Biochemist: What is the target, and where does the binder sit?

Structural biologist: It is the beta subunit of a C-deglycosylation enzyme from Bacillaceae, or possibly one domain of it. The site is mostly loops, with aromatic side chains beside charged ones, and an 87-residue minibinder lays its second and third helices against it. All structures and binding effects here are computed, and none is measured.

Biochemist: The target sequence is: MFEKYLISEKTFHNVEKKGEIIGYAVGLRIPYYRGITLSCINEINLTINGESVPCDDMTIVVETGSFPYSEISTVINNRWEMTEEAVVFVNAPGGLEDKEHTIEAFVSLRISYQPHPNTGADKKILKLGTTRKVDEEVMNNGRIN

The starting binder is: SPPVEEEIAALVAEYMRLVRRARRAAEEGDAAALERILRMLRRILRRLLRKGASEEIMFALLKLYWEVVDMLDEVEEENEEEEEEQQ

Computed backbone of the complex, before any changes:
């Protein structure tokens, strides 16, 4: 169980593109002891201040690419590696206010040799970090190859 | 113990030594050392996975990996603040 560290304390910030805040990002550390193909993600749920984030507003960002959450089940050539933070970008014009936010996350992974999904859940209260440009979002925070 | 188990134990010992070095590097504000150590930790994790290290070992070492990542982030933030204050 990786409940304590599923939500990254270092990757929580608004995202801007061309001078406008287009949403925010939440970093997740894999709740498993090895990498998985993105198509093996059964479910990612985020709740911000008690309100669920719509699945259609989520984009999953890994080192090798960005994928709308609605398409994640078809992504067979990209992985969430065990030492990589996957970033959930949330499309939310204007982003989040500069204050403390309660973040809840749940992740369910399909592991082919296990009869039950592998799951992780976490809840944290975090302040926003520095707003980042969309390109910096892919290149930053905890990715060391 | 079997040779594979001895290899796993040796990799865990090397990993723990690196984590102790990382704590010292963090106290010294040495981000470059932390980056080198993180690369070494990743290599050991991959080797442990190939050798069939238990789930419990892998989870424990991954938790330490993320602690070292957090050390690097903190050191880099502190170094940036000092540079700004000196201007």
């Amino acid at each position: 169980m990786f409940e304590k560290y599923l939500i990254s304390e270092k990757t929580f910030h608004n995202v801007e593109k061309k001078g406008e805040i287009i949403g925010y990002a939440v970093g997740l550390r894999i709740p498993y002891y090895r990498g998985i193909t993105l198509s093996c993600i059964n479910e990612i749920n985020l709740t911000i201040n008690g309100e669920s984030v719509p699945c259609d507003d989520m984009t999953i960002v890994v080192e090798t690419g960005s994928f709308p959450y609605s398409e994640i089940s078809t992504v067979i050539n990209n992985r969430w590696e065990m030492t990589e933070e996957a970033v959930v970008f949330v499309n939310a014009p204007g982003g989040l206010e500069d204050k403390e936010h309660t973040i809840e996350a749940f992740v369910s992974l399909r592991i082919s040799y296990q009869p039950h999904p592998n799951t992780g859940a976490d809840k944290k209260i975090l302040k926003l970090g520095t707003t980042r440009k969309v390109d910096e979002e892919v290149m930053n925070n905890g990715r060391i190859n | 113990s079997p040779p594979v188990e001895e290899e796993i134990a040796a990799l865990v010992a090397e990993y723990m030594r690196l984590v102790r070095r990382a704590r010292r590097a963090a106290e010294e504000g040495d981000a470059a050392a932390l980056e080198r150590i993180l690369r070494m930790l990743r290599r050991i994790l991959r080797r442990l996975l190939r050798k069939g290290a238990s789930e419990e070992i892998m989870f424990a070492l991954l938790k330490l990996y993320w602690e070292v990542v957090d050390m690097l982030d903190e050191v880099e933030e502190e170094n940036e603040e000092e540079e700004e204050e000196q201007q």

The first trial pairs binder replacements L38→M and M58→W. What do the original residues touch, and what happens?

Structural biologist: L38, in helix 2, rests on target I144, and M58, in helix 3, on target Y33 and M82. The pair is expected to hurt badly, and the binder can no longer be placed reliably. Tryptophan may be too bulky there, but neither replacement is isolated. The starting design remains our baseline, the best design so far.

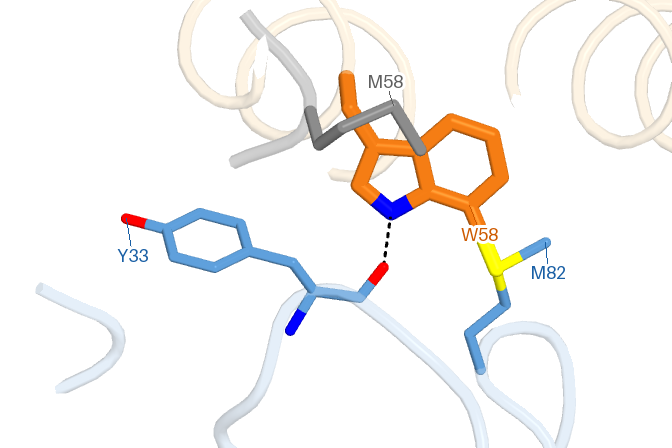
Binder M58→W beside target Y33 and M82, with the old side chain gray, the new one orange and target residues blue. Only one of the repeated predictions is pictured each time, with dashes for its possible hydrogen bonds; only those that persist from model to model count as bonds in the text.

Biochemist: What about L72→Y, in helix 3?

Structural biologist: L72 only grazes target I144, and predicted binding is about the same. Tyrosine finds no lasting contact, which suggests a peripheral position. The baseline stays.

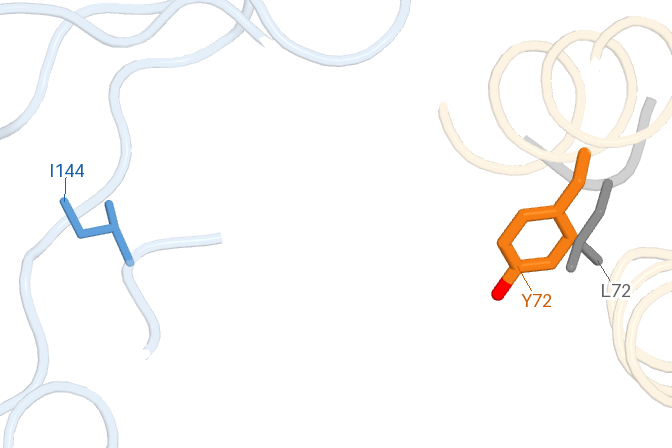
Binder L72→Y with target I144.

Biochemist: And Y65→S, on the same helix?

Structural biologist: Y65 lies against target T83. This replacement is expected to hurt greatly and is dropped. Serine scarcely reaches that threonine, so the ring probably supplies packing that a small polar side chain cannot.

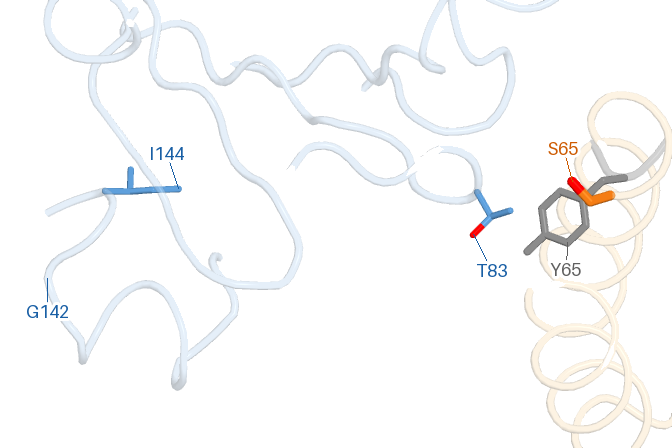
Binder Y65→S with target T83, G142 and I144.

Biochemist: How does L49→Q fare in helix 2?

Structural biologist: L49 sits against target Y33 and R34. The prediction is essentially unchanged, so leucine stays. Glutamine still touches the arginine and hydrogen-bonds to the backbone of target Y33, while binder W66 picks up target F2. The polar bond may simply offset lost hydrophobic packing.

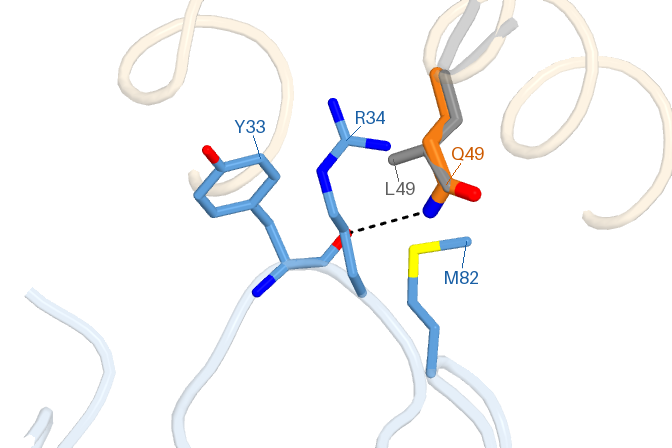
Binder L49→Q with target Y33, R34 and M82.

Biochemist: What does R39→F do?

Structural biologist: R39, in helix 2, just brushes target N145. Phenylalanine is expected neither to help nor to hurt, and is not kept. It makes no stable contact, apparently having little to pack against.

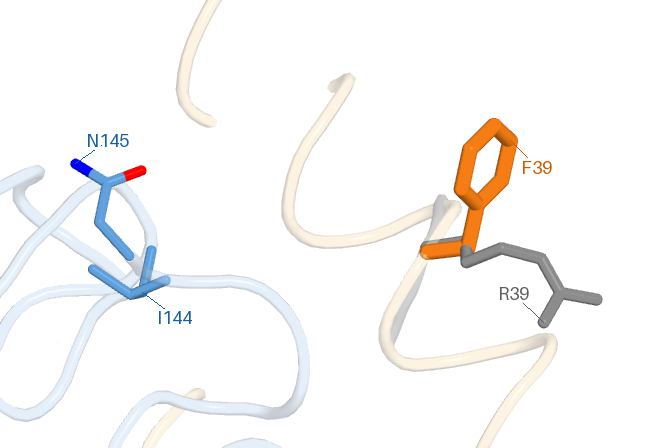
Binder R39→F with target I144 and N145.

Biochemist: Suppose E55→W and W66→Q come together in helix 3.

Structural biologist: E55 touches target Y33, while W66 spans target Y5, R29, T83, E84 and E85. Together the replacements are expected to hurt severely, and both are discarded. No reliable bound arrangement emerges. Losing the broad ring of W66 is a plausible cause, though its effect cannot be separated from the other replacement.

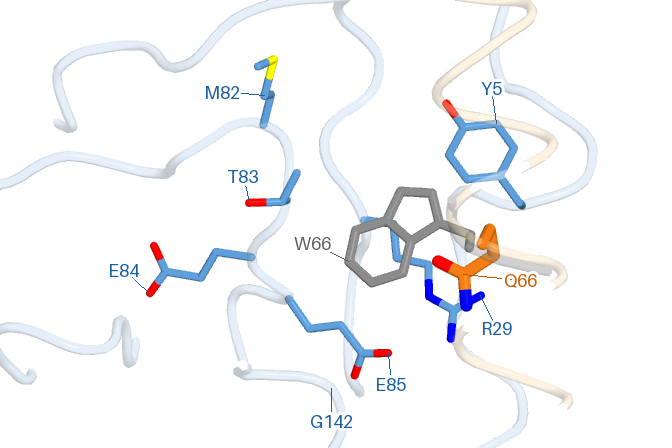
Binder W66→Q, laid onto the earlier design's pose, with target Y5, R29, T83, E84 and E85.

Biochemist: What happens with L72→M?

Structural biologist: This again removes the leucine skimming target I144, with no appreciable change predicted. Like tyrosine, methionine has no steady partner, so this position seems to contribute little. The baseline is unchanged.

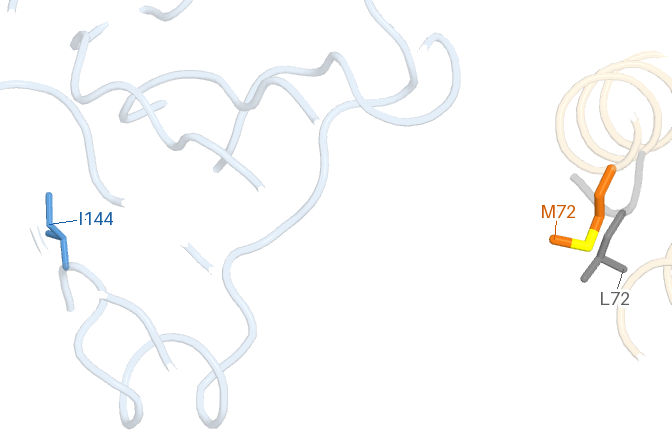
Binder L72→M with target I144.

Biochemist: And L49→Y, replacing the leucine on target Y33 and R34?

Structural biologist: That is expected to hurt, so leucine remains. The new ring keeps target R34 but loses Y33, although binder E67 gains contact with target Y5. Leucine and glutamine both engage target Y33, and a rigid ring may be unable to do so.

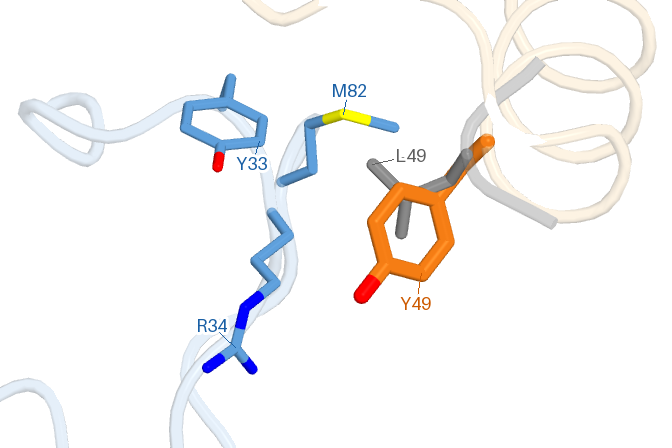
Binder L49→Y with target Y33, R34 and M82.

Biochemist: What does the E55→D trial show?

Structural biologist: E55 leans on target Y33, and shortening it is expected to hurt. Aspartate still touches that tyrosine and even adds a hydrogen bond to it, so the contacts do not explain the result. Glutamate stays.

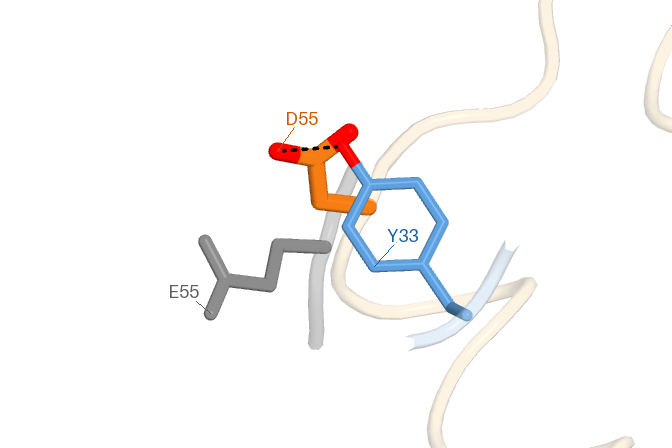
Binder E55→D with target Y33.

Biochemist: How about D73→K, farther along helix 3?

Structural biologist: D73 rests against target K10. Reversing its charge is expected to help, and this becomes the baseline. Lysine retains that contact, hydrogen-bonds to target T11 and forms a salt bridge with target E85. Those gains probably outweigh having its positive charge near target R29.

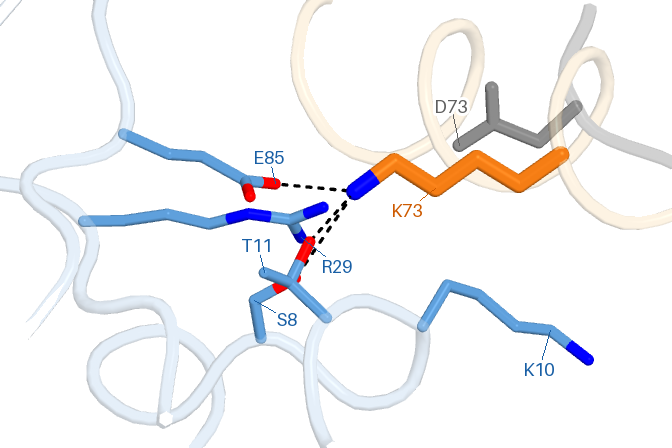
Binder D73→K with target K10, T11, R29 and E85.

Biochemist: On that baseline, what does K63→A do?

Structural biologist: K63, in helix 3, contacts target Y5. Alanine is expected to help and is carried forward. It preserves that contact, while binder W66 gains target F2 and binder K73 no longer sits close to target R29. Removing a long, charged side chain may let the helix settle better against the aromatic residues.

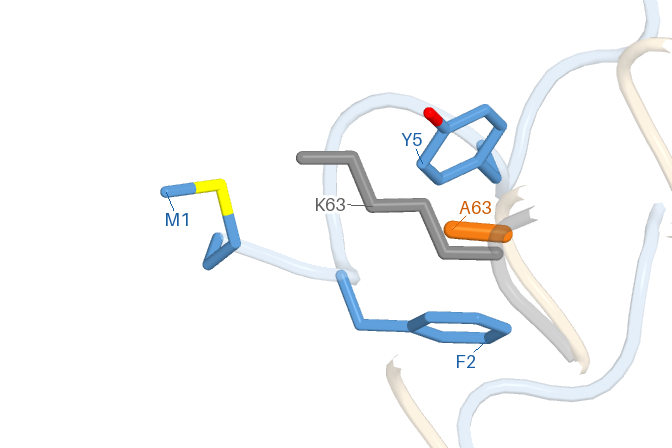
Binder K63→A with target M1, F2 and Y5.

Biochemist: And next door, L62→Y?

Structural biologist: L62 nestles among target F2, Y33 and M82. Tyrosine is expected to hurt a great deal and is rejected. It touches target F2, I30 and M82, hydrogen-bonding to the backbones of the latter two, but gives up Y33. Binder L49 and M58 also lose target M82, and binder W66 loses target Y5. The larger ring seems to make its bonds at the expense of its neighbours' packing.

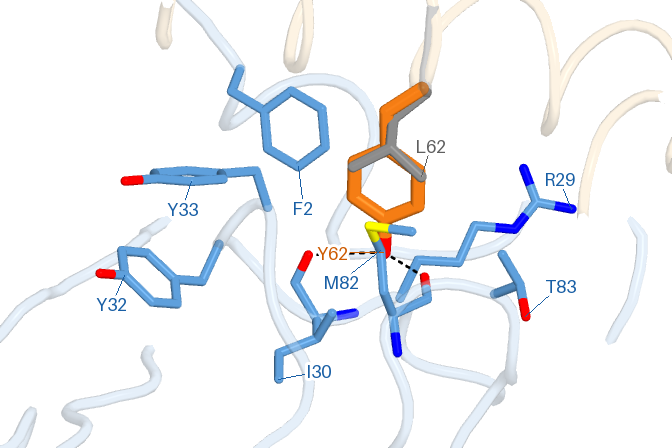
Binder L62→Y with target F2, I30, Y33 and M82.

Biochemist: What comes of R42→L, in helix 2?

Structural biologist: In this baseline R42 lies against target T83. The replacement is expected to hurt, so arginine stays. Leucine keeps the contact and binder L45 gains target M82, but binder M58 loses that methionine, binder L62 loses target Y33, and binder Y65 loses a hydrogen bond to the backbone of target T83. Binder K73 also nears target R29 again. Arginine may help set how both helices sit.

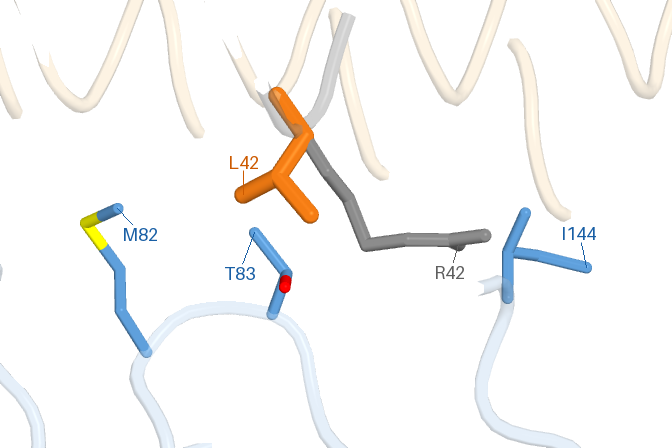
Binder R42→L with target M82, T83 and I144.

Biochemist: What about L62→V, at the leucine touching target F2, Y33 and M82?

Structural biologist: It is expected to hurt and is not kept. Valine reaches only target F2, and binder W66 loses target Y5. With tyrosine apparently too large and valine too short, this hydrophobic spot seems to suit leucine's size and shape.

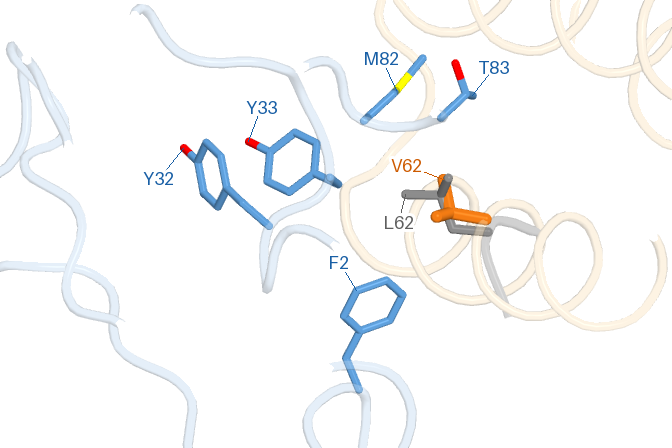
Binder L62→V with target F2, Y33 and M82.

Biochemist: How do D70→Q and E77→K fare together in helix 3?

Structural biologist: D70 forms a salt bridge with target R29, despite lying near target E85, and E77 forms one with target K10. This trial is expected to hurt sharply, leaving the baseline in place. Both bridges vanish: glutamine touches target K10, and the new lysine has no stable partner. Binder Y65 also loses its bond to the target backbone. Lost charge pairing is a likely cause, but the blame cannot be divided.

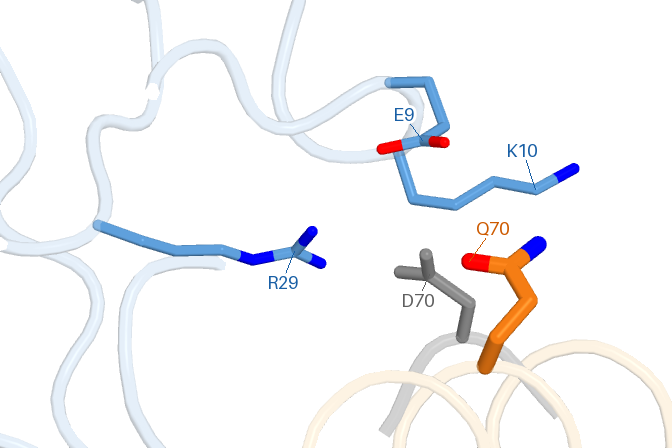
Binder D70→Q with target E9, K10 and R29.

Biochemist: And M58→Q with K73→Q?

Structural biologist: M58 contacts target Y33 and M82, while K73 engages target K10, T11 and E85. The combination is expected to hurt and is set aside. Binder Q58 keeps only target Y33, and binder Q73 only target K10. Binder L49 loses target M82 and binder L62 loses target Y33, though binder D70 is no longer near target E85. Both thinner packing and lost polar bonds could contribute.

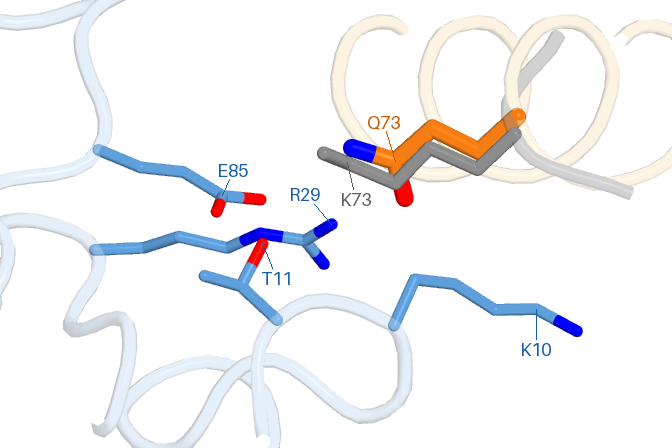
Binder K73→Q with target K10, T11, R29 and E85.

Biochemist: What happens when E55→F accompanies W66→Q?

Structural biologist: E55 touches target Y33, and W66 now covers target F2, Y5, R29, T83, E84 and E85. Replacing both is expected to hurt heavily, so neither is retained. Phenylalanine reaches target M1, F2 and Y33, while glutamine keeps only target Y5 and R29, hydrogen-bonding to the arginine. Binder F59 loses target Y32 and Y33, and binder L62 loses target F2. Both trials removing W66 suggest that its ring matters, but both also alter binder position 55.

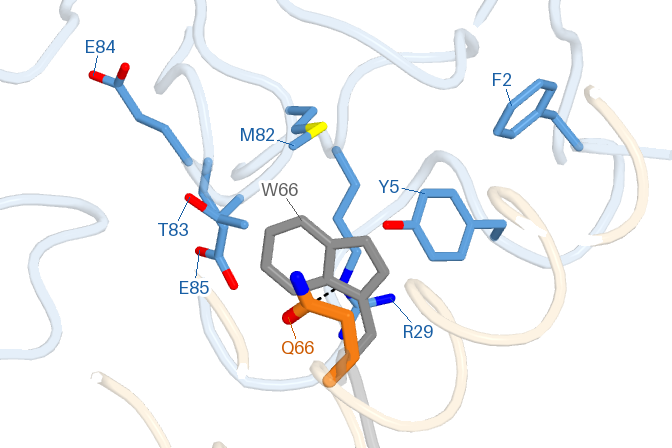
Binder W66→Q with target F2, Y5, R29, T83, E84 and E85.

Biochemist: What about L45→A with E77→A?

Structural biologist: L45, in helix 2, lightly touches target M82 and T83, and E77 has its salt bridge to target K10. The pair is expected to help, and both enter the baseline. Binder A45 just grazes target M82, and A77 has no lasting target contact. These contacts do not explain the gain, and neither replacement can take the credit alone, but that salt bridge appears dispensable here.

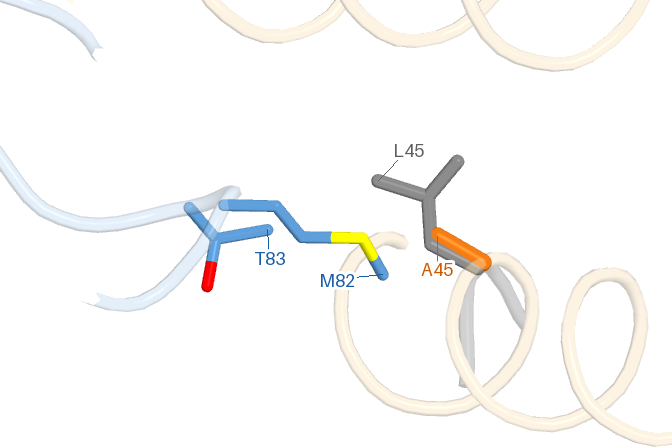
Binder L45→A with target M82 and T83.

Biochemist: From there, what does K73→E do?

Structural biologist: K73 lies along target K10 and bonds to target T11 and E85. Glutamate is expected to hurt, so lysine stays. Only the packing against target K10 survives. Binder E74 also loses a salt bridge to that residue, although binder D70 is no longer close to target E85. Lysine's advantage over both acids suggests that this position needs a positive charge able to reach target E85.

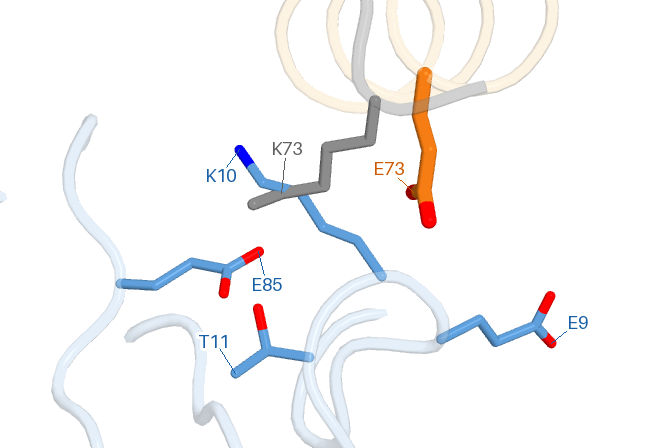
Binder K73→E with target K10, T11 and E85.

Biochemist: Which design comes out best overall?

Structural biologist: The one carrying L45→A, K63→A, D73→K and E77→A. Together they are expected to help greatly relative to the start, and the interface is predicted with confidence.

Its sequence is: SPPVEEEIAALVAEYMRLVRRARRAAEEGDAAALERILRMLRRIARRLLRKGASEEIMFALLALYWEVVDMLKEVEAENEEEEEEQQ

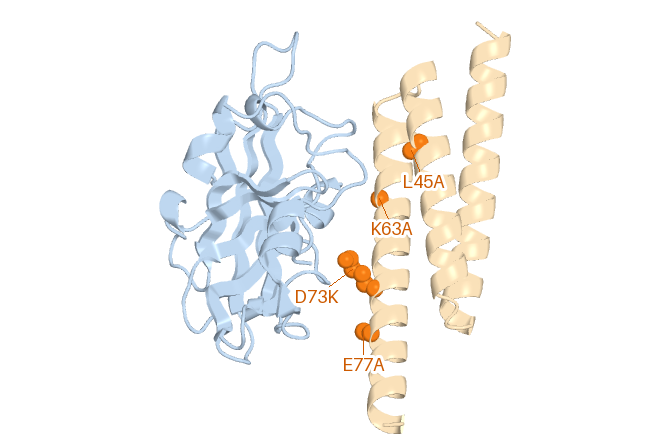
The whole final complex, with the target pale blue, the binder pale orange and side chains that differ from the start as orange spheres.

Biochemist: So what does this target want from a binder?

Structural biologist: The predictions favor a closely fitted hydrophobic face on helix 3. Binder M58, F59 and L62 cover the patch formed by target F2, Y32, Y33 and M82, with leucine preferred at 62. Large aromatics at binder 65 and 66 extend that face over target T83 and its surroundings. The case for Y65 is direct, whereas M58 and W66 change only in paired trials and F59 is never varied.

Around that core, they favor a binder with small alanine at 63, glutamate at 55, arginine at 42, leucine or glutamine at 49, and the alanine pair at 45 and 77. At the charged edge, they favor lysine at binder 73 for target T11 and E85, and probably an acid at binder 70 for target R29.

They argue against serine at binder 65, tyrosine or valine at 62, tyrosine at 49, aspartate at 55, leucine at 42 and an acid at 73, while the replacements tried at 39 and 72 make little difference. A new hydrogen bond alone does not ensure better predicted binding, especially when the surrounding packing suffers.